The target is a Barstar (barnase inhibitor) domain-containing protein from Hymenobacter.

Target sequence: MRLIAFRPEYQITAEPSRNRIFYKHFAELAQAQELPEYLSDWQQALDAMKPGFTILSDMTELDDVSGPLAKLFEQAQTLLDGRGLRMIATVHAPDVALAHAATSAEAPAKYPRRSFTDLWQADKFLDELAAGA

Starting nanobody, numbered sequentially along the chain: QVQLVESGGGLVQAGGSLRLSCVVSGSISDIYEVGWYRQAPGKQRELVAAILSGGETGYVDSVKGRFTISKDNAKKTVYLQMNSLKPEDTADYFCNLLDFGSGLREVWGQGTQVTVSS

Backbone model:
């Protein structure tokens, strides 16, 4: 297990033994705020992975995903092309998860992903998926 | 059942020091992370420092050189030594455990208040 990034706004931990990235985000972005190391931090995490890797994304500290933050996540997602991503499990606070589920029904996901309200269940889901169950 | 209890907060003058303790009770795996977070009134909670089970540490830039995270495995305790305290360090400080054993588990402490007067 390796600490890839440790920033006030987010943390990225690589777990090569399970072929998994743990991402935790803590802060909304103000309009025009930039995170200059964000893409390079993600690149470093992805370089530690093999095809078939999973991402556990902890968003439970966020009340909503704002436009600037959503744009930042979209930029990081462009780094996923051709790397063999198996699944992204995203964990929201319960009230945010309900709003997100209603919105997700309107737009198809570009990458394989599932939404959860419990970090344990999300992580177990990824373990079961990786085992080929 | 895993529980985290913080202690060591209080009122201190700017330039002073405090040591926070996070006592872990219950059974945890060999693969974990303990982090210190803080939340000032009207602000979002932010990560301050973390220590991995293997001893690797991380700090946010605003506390580097002033704060030190450490652990005592025998006492199941994680410490945050806070030196050269500034008024902007005033916040509730929370201990967080990520246990990467069989399924990731997250546990929060109840927090301890740190007030740094100018």
């Amino acid at each position: 297990m390796r600490l890839i990034a440790f920033r006030p706004e987010y943390q990225i931990t690589a777990e090569p033994s399970r072929n998994r990235i743990f991402y935790k985000h803590f802060a909304e972005l103000a309009q025009a705020q930039e995170l200059p190391e964000y893409l390079s931090d993600w690149q470093q995490a992805l370089d530690a992975m093999k095809p078939g890797f999973t991402i556990l994304s902890d968003m439970t500290e966020l009340d909503d995903v704002s436009g600037p933050l959503a744009k930042l996540f979209e930029q990081a997602q462009t780094l996923l092309d051709g790397r063999g991503l198996r699944m992204i499990a995203t964990v929201h606070a319960p009230d945010v998860a309900l709003a997100h589920a209603a919105t997700s029904a309107e737009a198809p996901a570009k990458y394989p992903r599932r939404s959860f309200t419990d970090l344990w269940q999300a992580d177990k889901f990824l373990d079961e998926l990786a085992a080929g169950a | 059942q895993v529980q985290l209890v913080e202690s060591g907060g209080g009122l201190v003058q700017a330039g002073g020091s405090l040591r926070l303790s996070c006592v872990v009770s219950g059974s945890i795996s060999d693969i974990y992370e303990v982090g210190w977070y803080r939340q000032a009134p009207g602000k979002q909670r932010e990560l301050v420092a973390a220590i991995l089970s293997g001893g690797e540490t991380g700090y946010v830039d605003s506390v580097k050189g002033r704060f030190t995270i450490s652990k005592d495995n025998a006492k199941k305790t994680v410490y945050l030594q806070m030196n050269s305290l500034k008024p902007e360090d005033t916040a509730d400080y929370f201990c967080n455990l990520l246990d990467f054993g069989s399924g990731l588990r997250e546990v929060w402490g109840q927090g301890t208040q740190v007030t740094v007067s100018s």

All structures and binding outcomes here are predictions, not measurements.

## Round 1

Binder Arg105 rests on target Trp120, while binder Glu106 forms a salt bridge with target Lys24, near Asp58. What do Arg105→Phe and Glu106→Lys do?

Result: Predicted affinity is much lower, and no reliable pose emerges. Reversing the charge beside target Lys24 may be responsible, but the swaps cannot be separated.

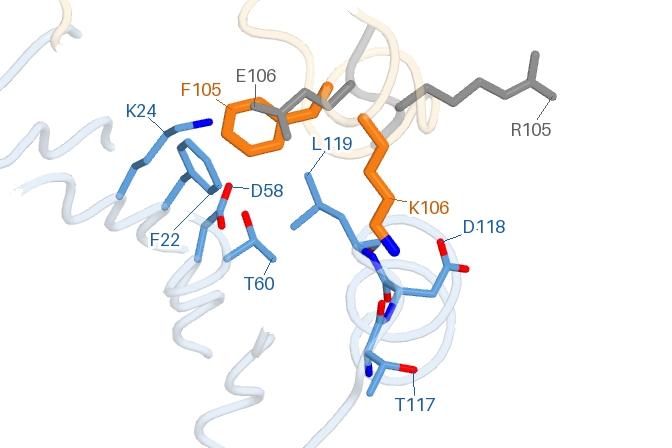
Arg105→Phe and Glu106→Lys near target Lys24, Asp58 and Leu119, with old side chains gray, new ones orange and target residues blue. In every panel, a dashed line is a polar contact in that particular model; the description keeps to bonds found in a majority of the models.

## Round 2

Binder Leu104 nestles among target Phe22, Leu56, Leu119 and Asp123, and binder Arg105 meets target Trp120. How do Leu104→Gln and Arg105→Gly fare?

Result: The pair is predicted to be harmful, leaving the binder's placement uncertain. Polar glutamine probably suits this largely hydrophobic patch poorly, and glycine offers the tryptophan no side chain.

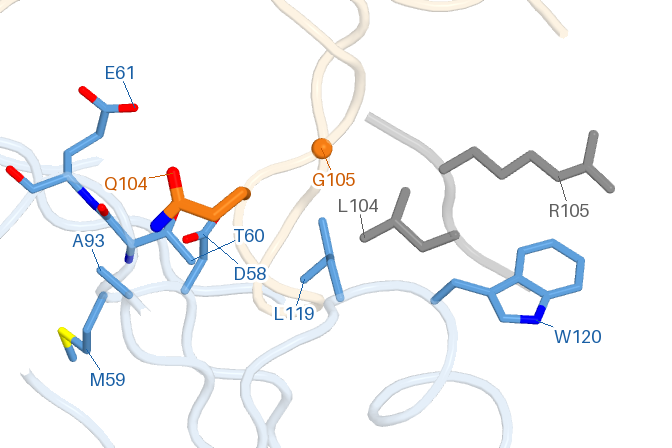
Leu104→Gln and Arg105→Gly, with target Asp58, Leu119 and Trp120.

## Round 3

Binder Gly58 grazes target Leu3 and Phe6, and binder Gly103 skims target Trp120, Asp123, Lys124 and Asp127. What follows from Gly58→Ala and Gly103→Pro?

Result: Predicted affinity is much higher, and this becomes the running best. Ala58 packs against target Phe6, Pro103 settles on target Trp120, Asp123 and Lys124, and binder Phe100 gains target Thr13. Both swaps plausibly fill gaps, and proline may also stiffen CDR3 against the target helix.

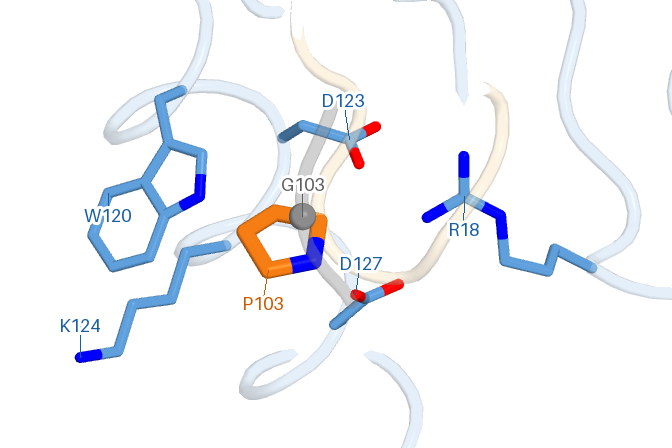
Gly103→Pro beside target Trp120, Asp123 and Lys124.

## Round 4

Binder Leu52, in CDR2, touches target Met1, and binder Leu104 touches target Phe22, Leu119 and Asp123. What happens with Leu52→Phe and Leu104→Phe?

Result: Together they are predicted to be very damaging, and the complex cannot be modelled with confidence. A rigid ring may be too bulky at either site.

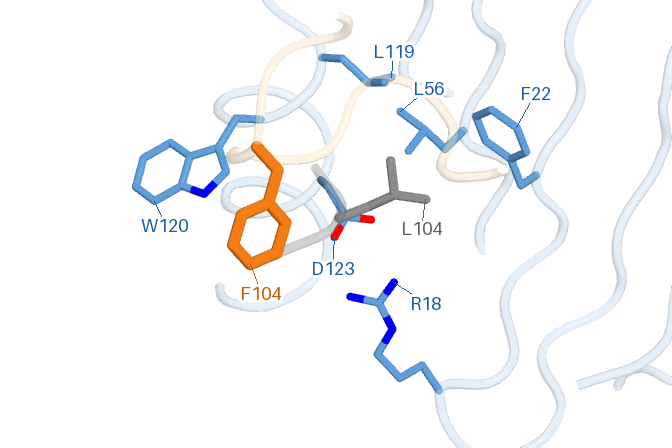
Leu104→Phe among target Phe22, Leu56 and Leu119.

## Round 5

Binder Leu52 meets target Met1, while binder Pro103 lies on target Trp120, Asp123 and Lys124. What about Leu52→Phe with Pro103→Val?

Result: Predicted affinity is far lower, with no dependable pose. Valine lacks proline's backbone constraint, which could matter, though the phenylalanine could equally be the cause.

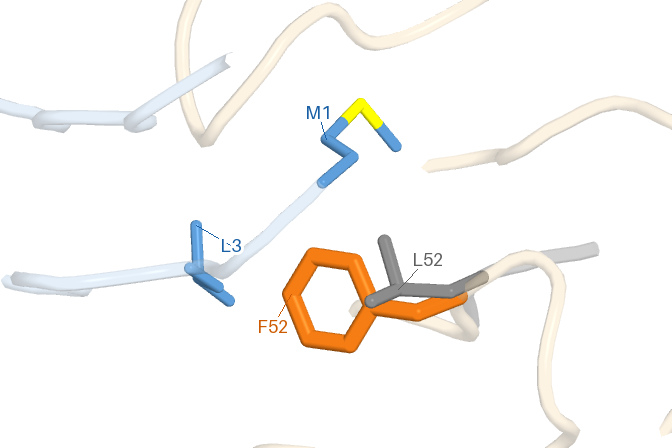
Leu52→Phe next to target Met1 and Leu3.

## Round 6

Binder Tyr59 brushes target Phe6, and binder Phe100, in CDR3, covers target Met1, Thr13 and Phe22. What is the effect of Tyr59→Ser and Phe100→Leu?

Result: The swaps are predicted to be very harmful, and the binding geometry is unclear. Two aromatic rings disappear, and the more extensively packed Phe100 seems the greater loss.

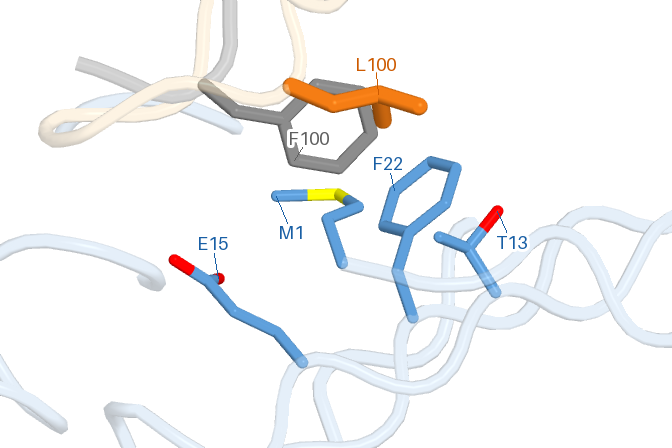
Phe100→Leu with target Met1, Thr13, Glu15 and Phe22.

## Round 7

Binder Leu52 leans on target Met1, and binder Gly101 scarcely reaches target Arg18 and Asp123. How does the design respond to Leu52→Asn and Gly101→Asp?

Result: Its predicted affinity is much lower, without a trustworthy pose. Asparagine may weaken a hydrophobic contact, and aspartate may be repelled by target Asp123.

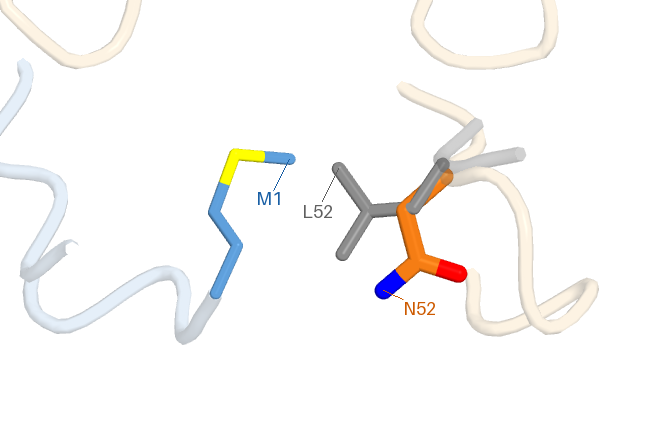
Leu52→Asn beside target Met1.

## Round 8

In CDR3, Ser102 hydrogen-bonds to target Asp127, and Pro103 sits against target Trp120, Asp123 and Lys124. What comes of Ser102→Gly and Pro103→Gly?

Result: This is predicted to be highly damaging, and no convincing pose is found. Binder positions 101 to 103 are now all glycine, which probably leaves the loop too floppy and sacrifices proline's packing.

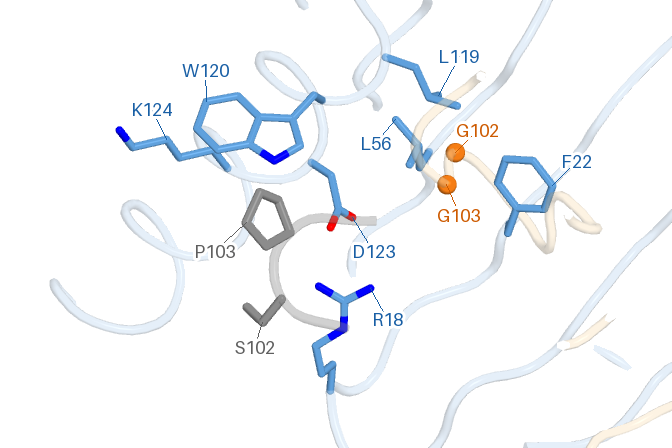
Ser102→Gly and Pro103→Gly near target Arg18, Trp120, Asp123 and Lys124.

## Round 9

Binder Ala50, in CDR2, presses against Phe6 on a target strand. What does Ala50→Val do alone?

Result: Predicted affinity is far lower. The binder shifts, leaving Val50 only a glancing contact with target Ala101. Binder Gln44 loses its hydrogen bond to the target's Glu28 backbone, and binder Val60 and Phe100 part from target Pro8 and Thr13, respectively. There appears to be no room for a branched side chain.

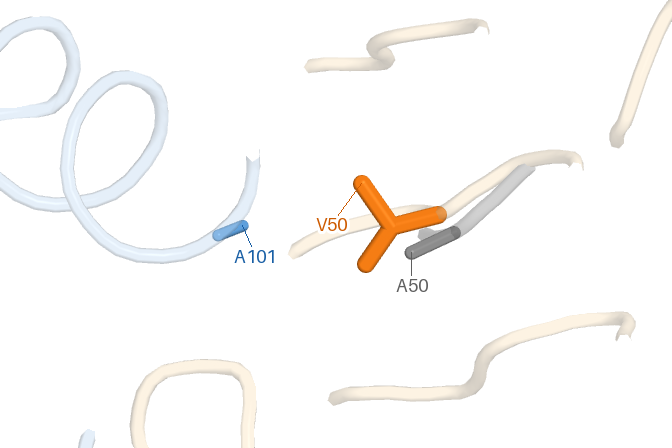
Ala50→Val with target Ala101.

## Round 10

Binder Tyr32, in CDR1, lightly contacts target Met1, and binder Glu106 pairs with target Lys24. How do Tyr32→Ser and Glu106→Lys compare with the running best?

Result: They are predicted to be very harmful, and the pose is unresolved. Lys106 is shared with round 1, suggesting that the salt bridge matters, although neither round isolates it.

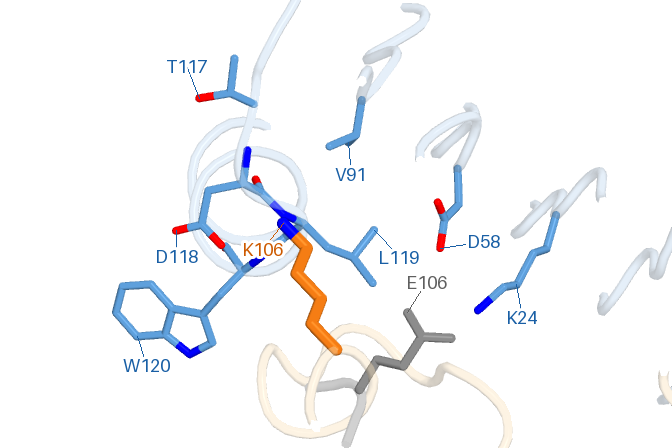
Glu106→Lys near target Lys24, Asp58 and Leu119.

## Round 11

In CDR1, Ile31 touches target Met1, and Glu33 hydrogen-bonds to target Gln11. Where do Ile31→Met and Glu33→Ile lead?

Result: The pair is predicted to be advantageous and joins the running best. Both new side chains contact target Met1, while binder Leu47 gains target Arg7 and binder Ser102 hydrogen-bonds to target Arg18. More hydrophobic cover around the target methionine may outweigh the lost bond to Gln11.

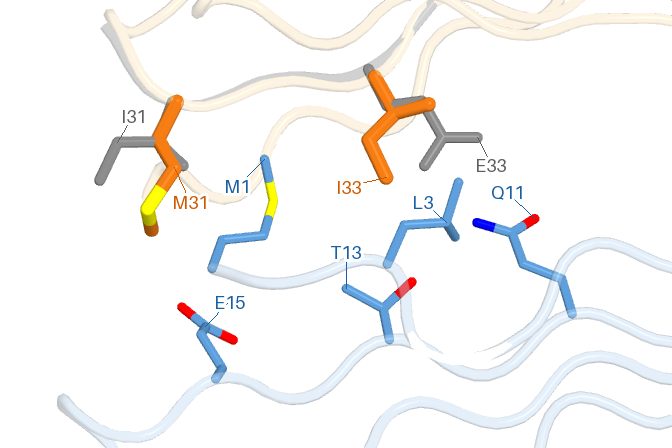
Ile31→Met and Glu33→Ile around target Met1, Leu3 and Gln11.

## Round 12

Binder Phe100 still spans target Met1, Thr13 and Phe22. What does Phe100→Leu do by itself?

Result: Predicted affinity is much lower, and the binder cannot be placed reliably. This swap could therefore account for round 6. Leucine is hydrophobic too, so the ring's reach and flat face probably matter against these strands.

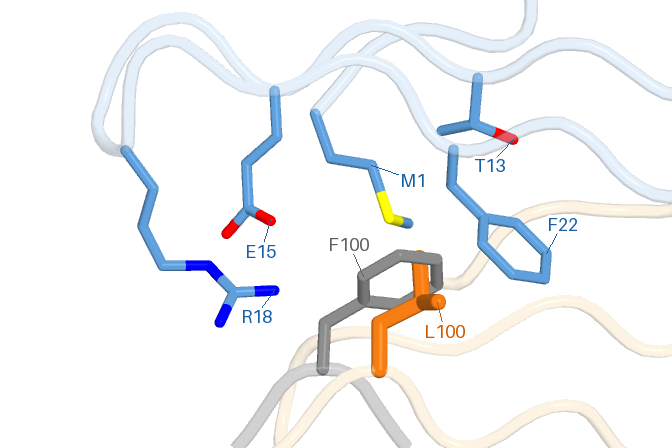
Phe100→Leu among target Met1, Thr13, Glu15 and Phe22.

## Round 13

Binder Tyr32 grazes target Met1, and binder Phe100 lies across target Met1, Thr13 and Phe22. What happens with Tyr32→Phe and Phe100→Trp?

Result: The combination is predicted to be harmful. Phe32 stays peripheral, while Trp100 keeps the old partners and adds target Glu15 and Arg20. Target Arg18 trades its hydrogen bond with binder Ser102 for one with the binder's Gly101 backbone. These contacts do not explain the decline.

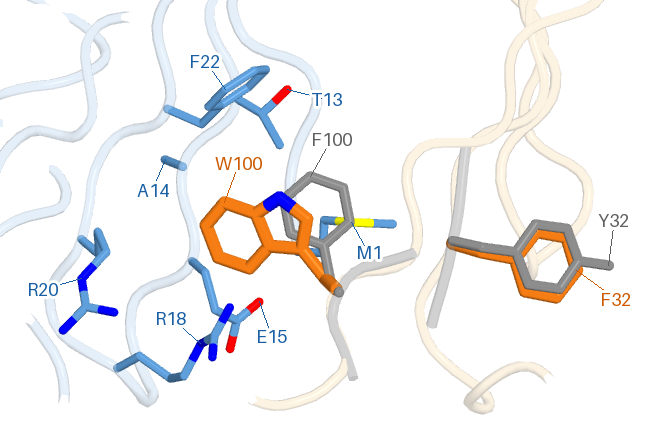
Tyr32→Phe and Phe100→Trp with target Met1, Thr13, Glu15, Arg20 and Phe22.

## Round 14

Binder Ser102 hydrogen-bonds to target Arg18, and binder Glu106 engages target Lys24 and Leu119. How do Ser102→Arg and Glu106→Thr fare?

Result: They are predicted to be very damaging. Arg102 forms a salt bridge with target Asp127 but approaches the target's positive Arg18. Thr106 keeps only target Leu119. Binder Pro103 loses target Asp123 and Lys124, and binder Leu47 loses target Arg7. The new salt bridge apparently cannot offset the lost one, the repulsion and the reduced packing.

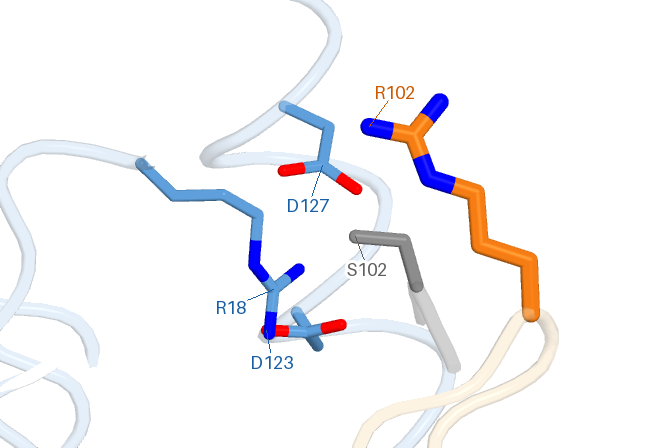
Ser102→Arg near target Arg18, Asp123 and Asp127.

## Round 15

Binder Ser102 retains its hydrogen bond to target Arg18 in the running best. What does Ser102→Gly do alone?

Result: The swap is predicted to be helpful and is carried forward. Gly102 only skims target Arg18 and Asp123, and binder Leu47 loses target Arg7, so contacts do not explain the gain. Glycine may ease the turn beside binder Pro103, whose removal now looks the likelier problem in round 8.

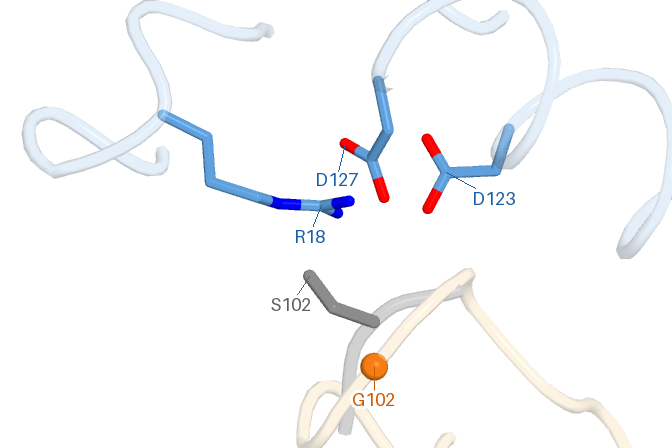
Ser102→Gly near target Arg18, Asp123 and Asp127.

## Round 16

Binder Ala50 meets target Phe6, and binder Phe100 now touches target Met1, Thr13 and Glu15. What follows from Ala50→Val and Phe100→Pro?

Result: Predicted affinity is far lower, with no credible pose. Val50 is already predicted to be harmful alone, and proline removes the aromatic ring and may distort CDR3.

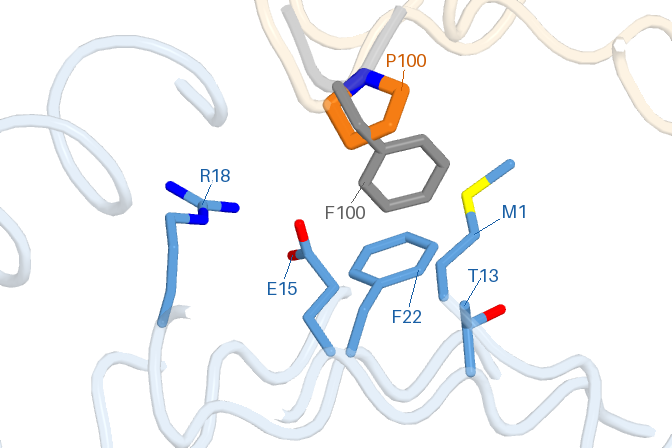
Phe100→Pro with target Met1, Thr13, Glu15 and Phe22.

## Round 17

In CDR2, Leu52 rests on target Met1 and Leu3, and Ser53 just reaches target Met1. What do Leu52→Phe and Ser53→Phe do?

Result: They are predicted to be very harmful. Phe52 keeps both partners and Phe53 packs against target Met1. However, binder Leu47 loses target Phe26 and its backbone hydrogen bond with target Pro8, and binder Phe100 loses target Glu15. The added bulk may pry other parts of the interface apart.

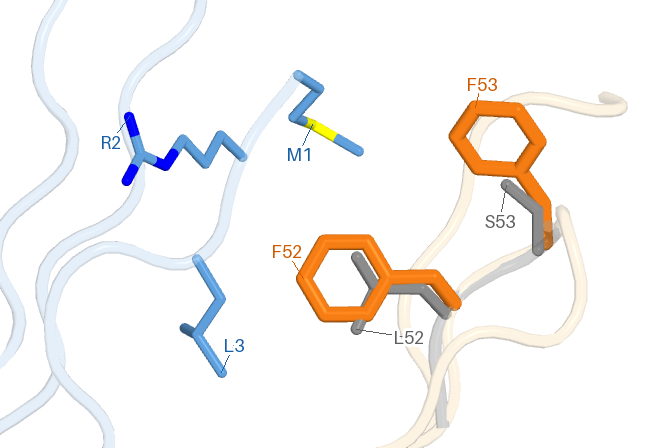
Leu52→Phe and Ser53→Phe beside target Met1, Arg2 and Leu3.

## Which design is best overall?

The round 15 design carries Ile31→Met, Glu33→Ile, Gly58→Ala, Ser102→Gly and Gly103→Pro. Its interface is confidently modelled, and its predicted affinity is much higher than the starting design's.

Final sequence: QVQLVESGGGLVQAGGSLRLSCVVSGSISDMYIVGWYRQAPGKQRELVAAILSGGETAYVDSVKGRFTISKDNAKKTVYLQMNSLKPEDTADYFCNLLDFGGPLREVWGQGTQVTVSS

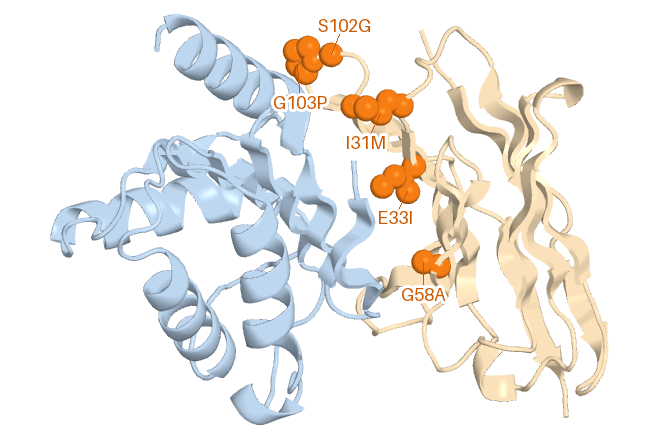
The whole final complex, with the target pale blue, the binder pale orange and side chains that differ from the start as orange spheres.

## What does this target want from a binder?

The predictions favor closely fitted hydrophobic side chains. Binder Met31, Ile33, Leu52 and Phe100 surround target Met1, with phenylalanine the preferred residue among those tried at 100. Target Phe6 suits small alanines at binder positions 50 and 58. Framework residues Tyr37, Leu47 and Val60 add packing, though no swap tests them.

Along the target helix, the predictions favor binder Gly102 and Pro103, followed by an aliphatic Leu104. They also favor an acidic binder Glu106 facing target Lys24. Only the preferences at 50, 100 and 102 rest on single swaps; the others are inferred from pairs.

In the binder, the predictions argue against valine at 50 and leucine at 100 and, less certainly, against aromatic or polar residues at 52 and 104, losing Pro103, or removing the negative charge at 106.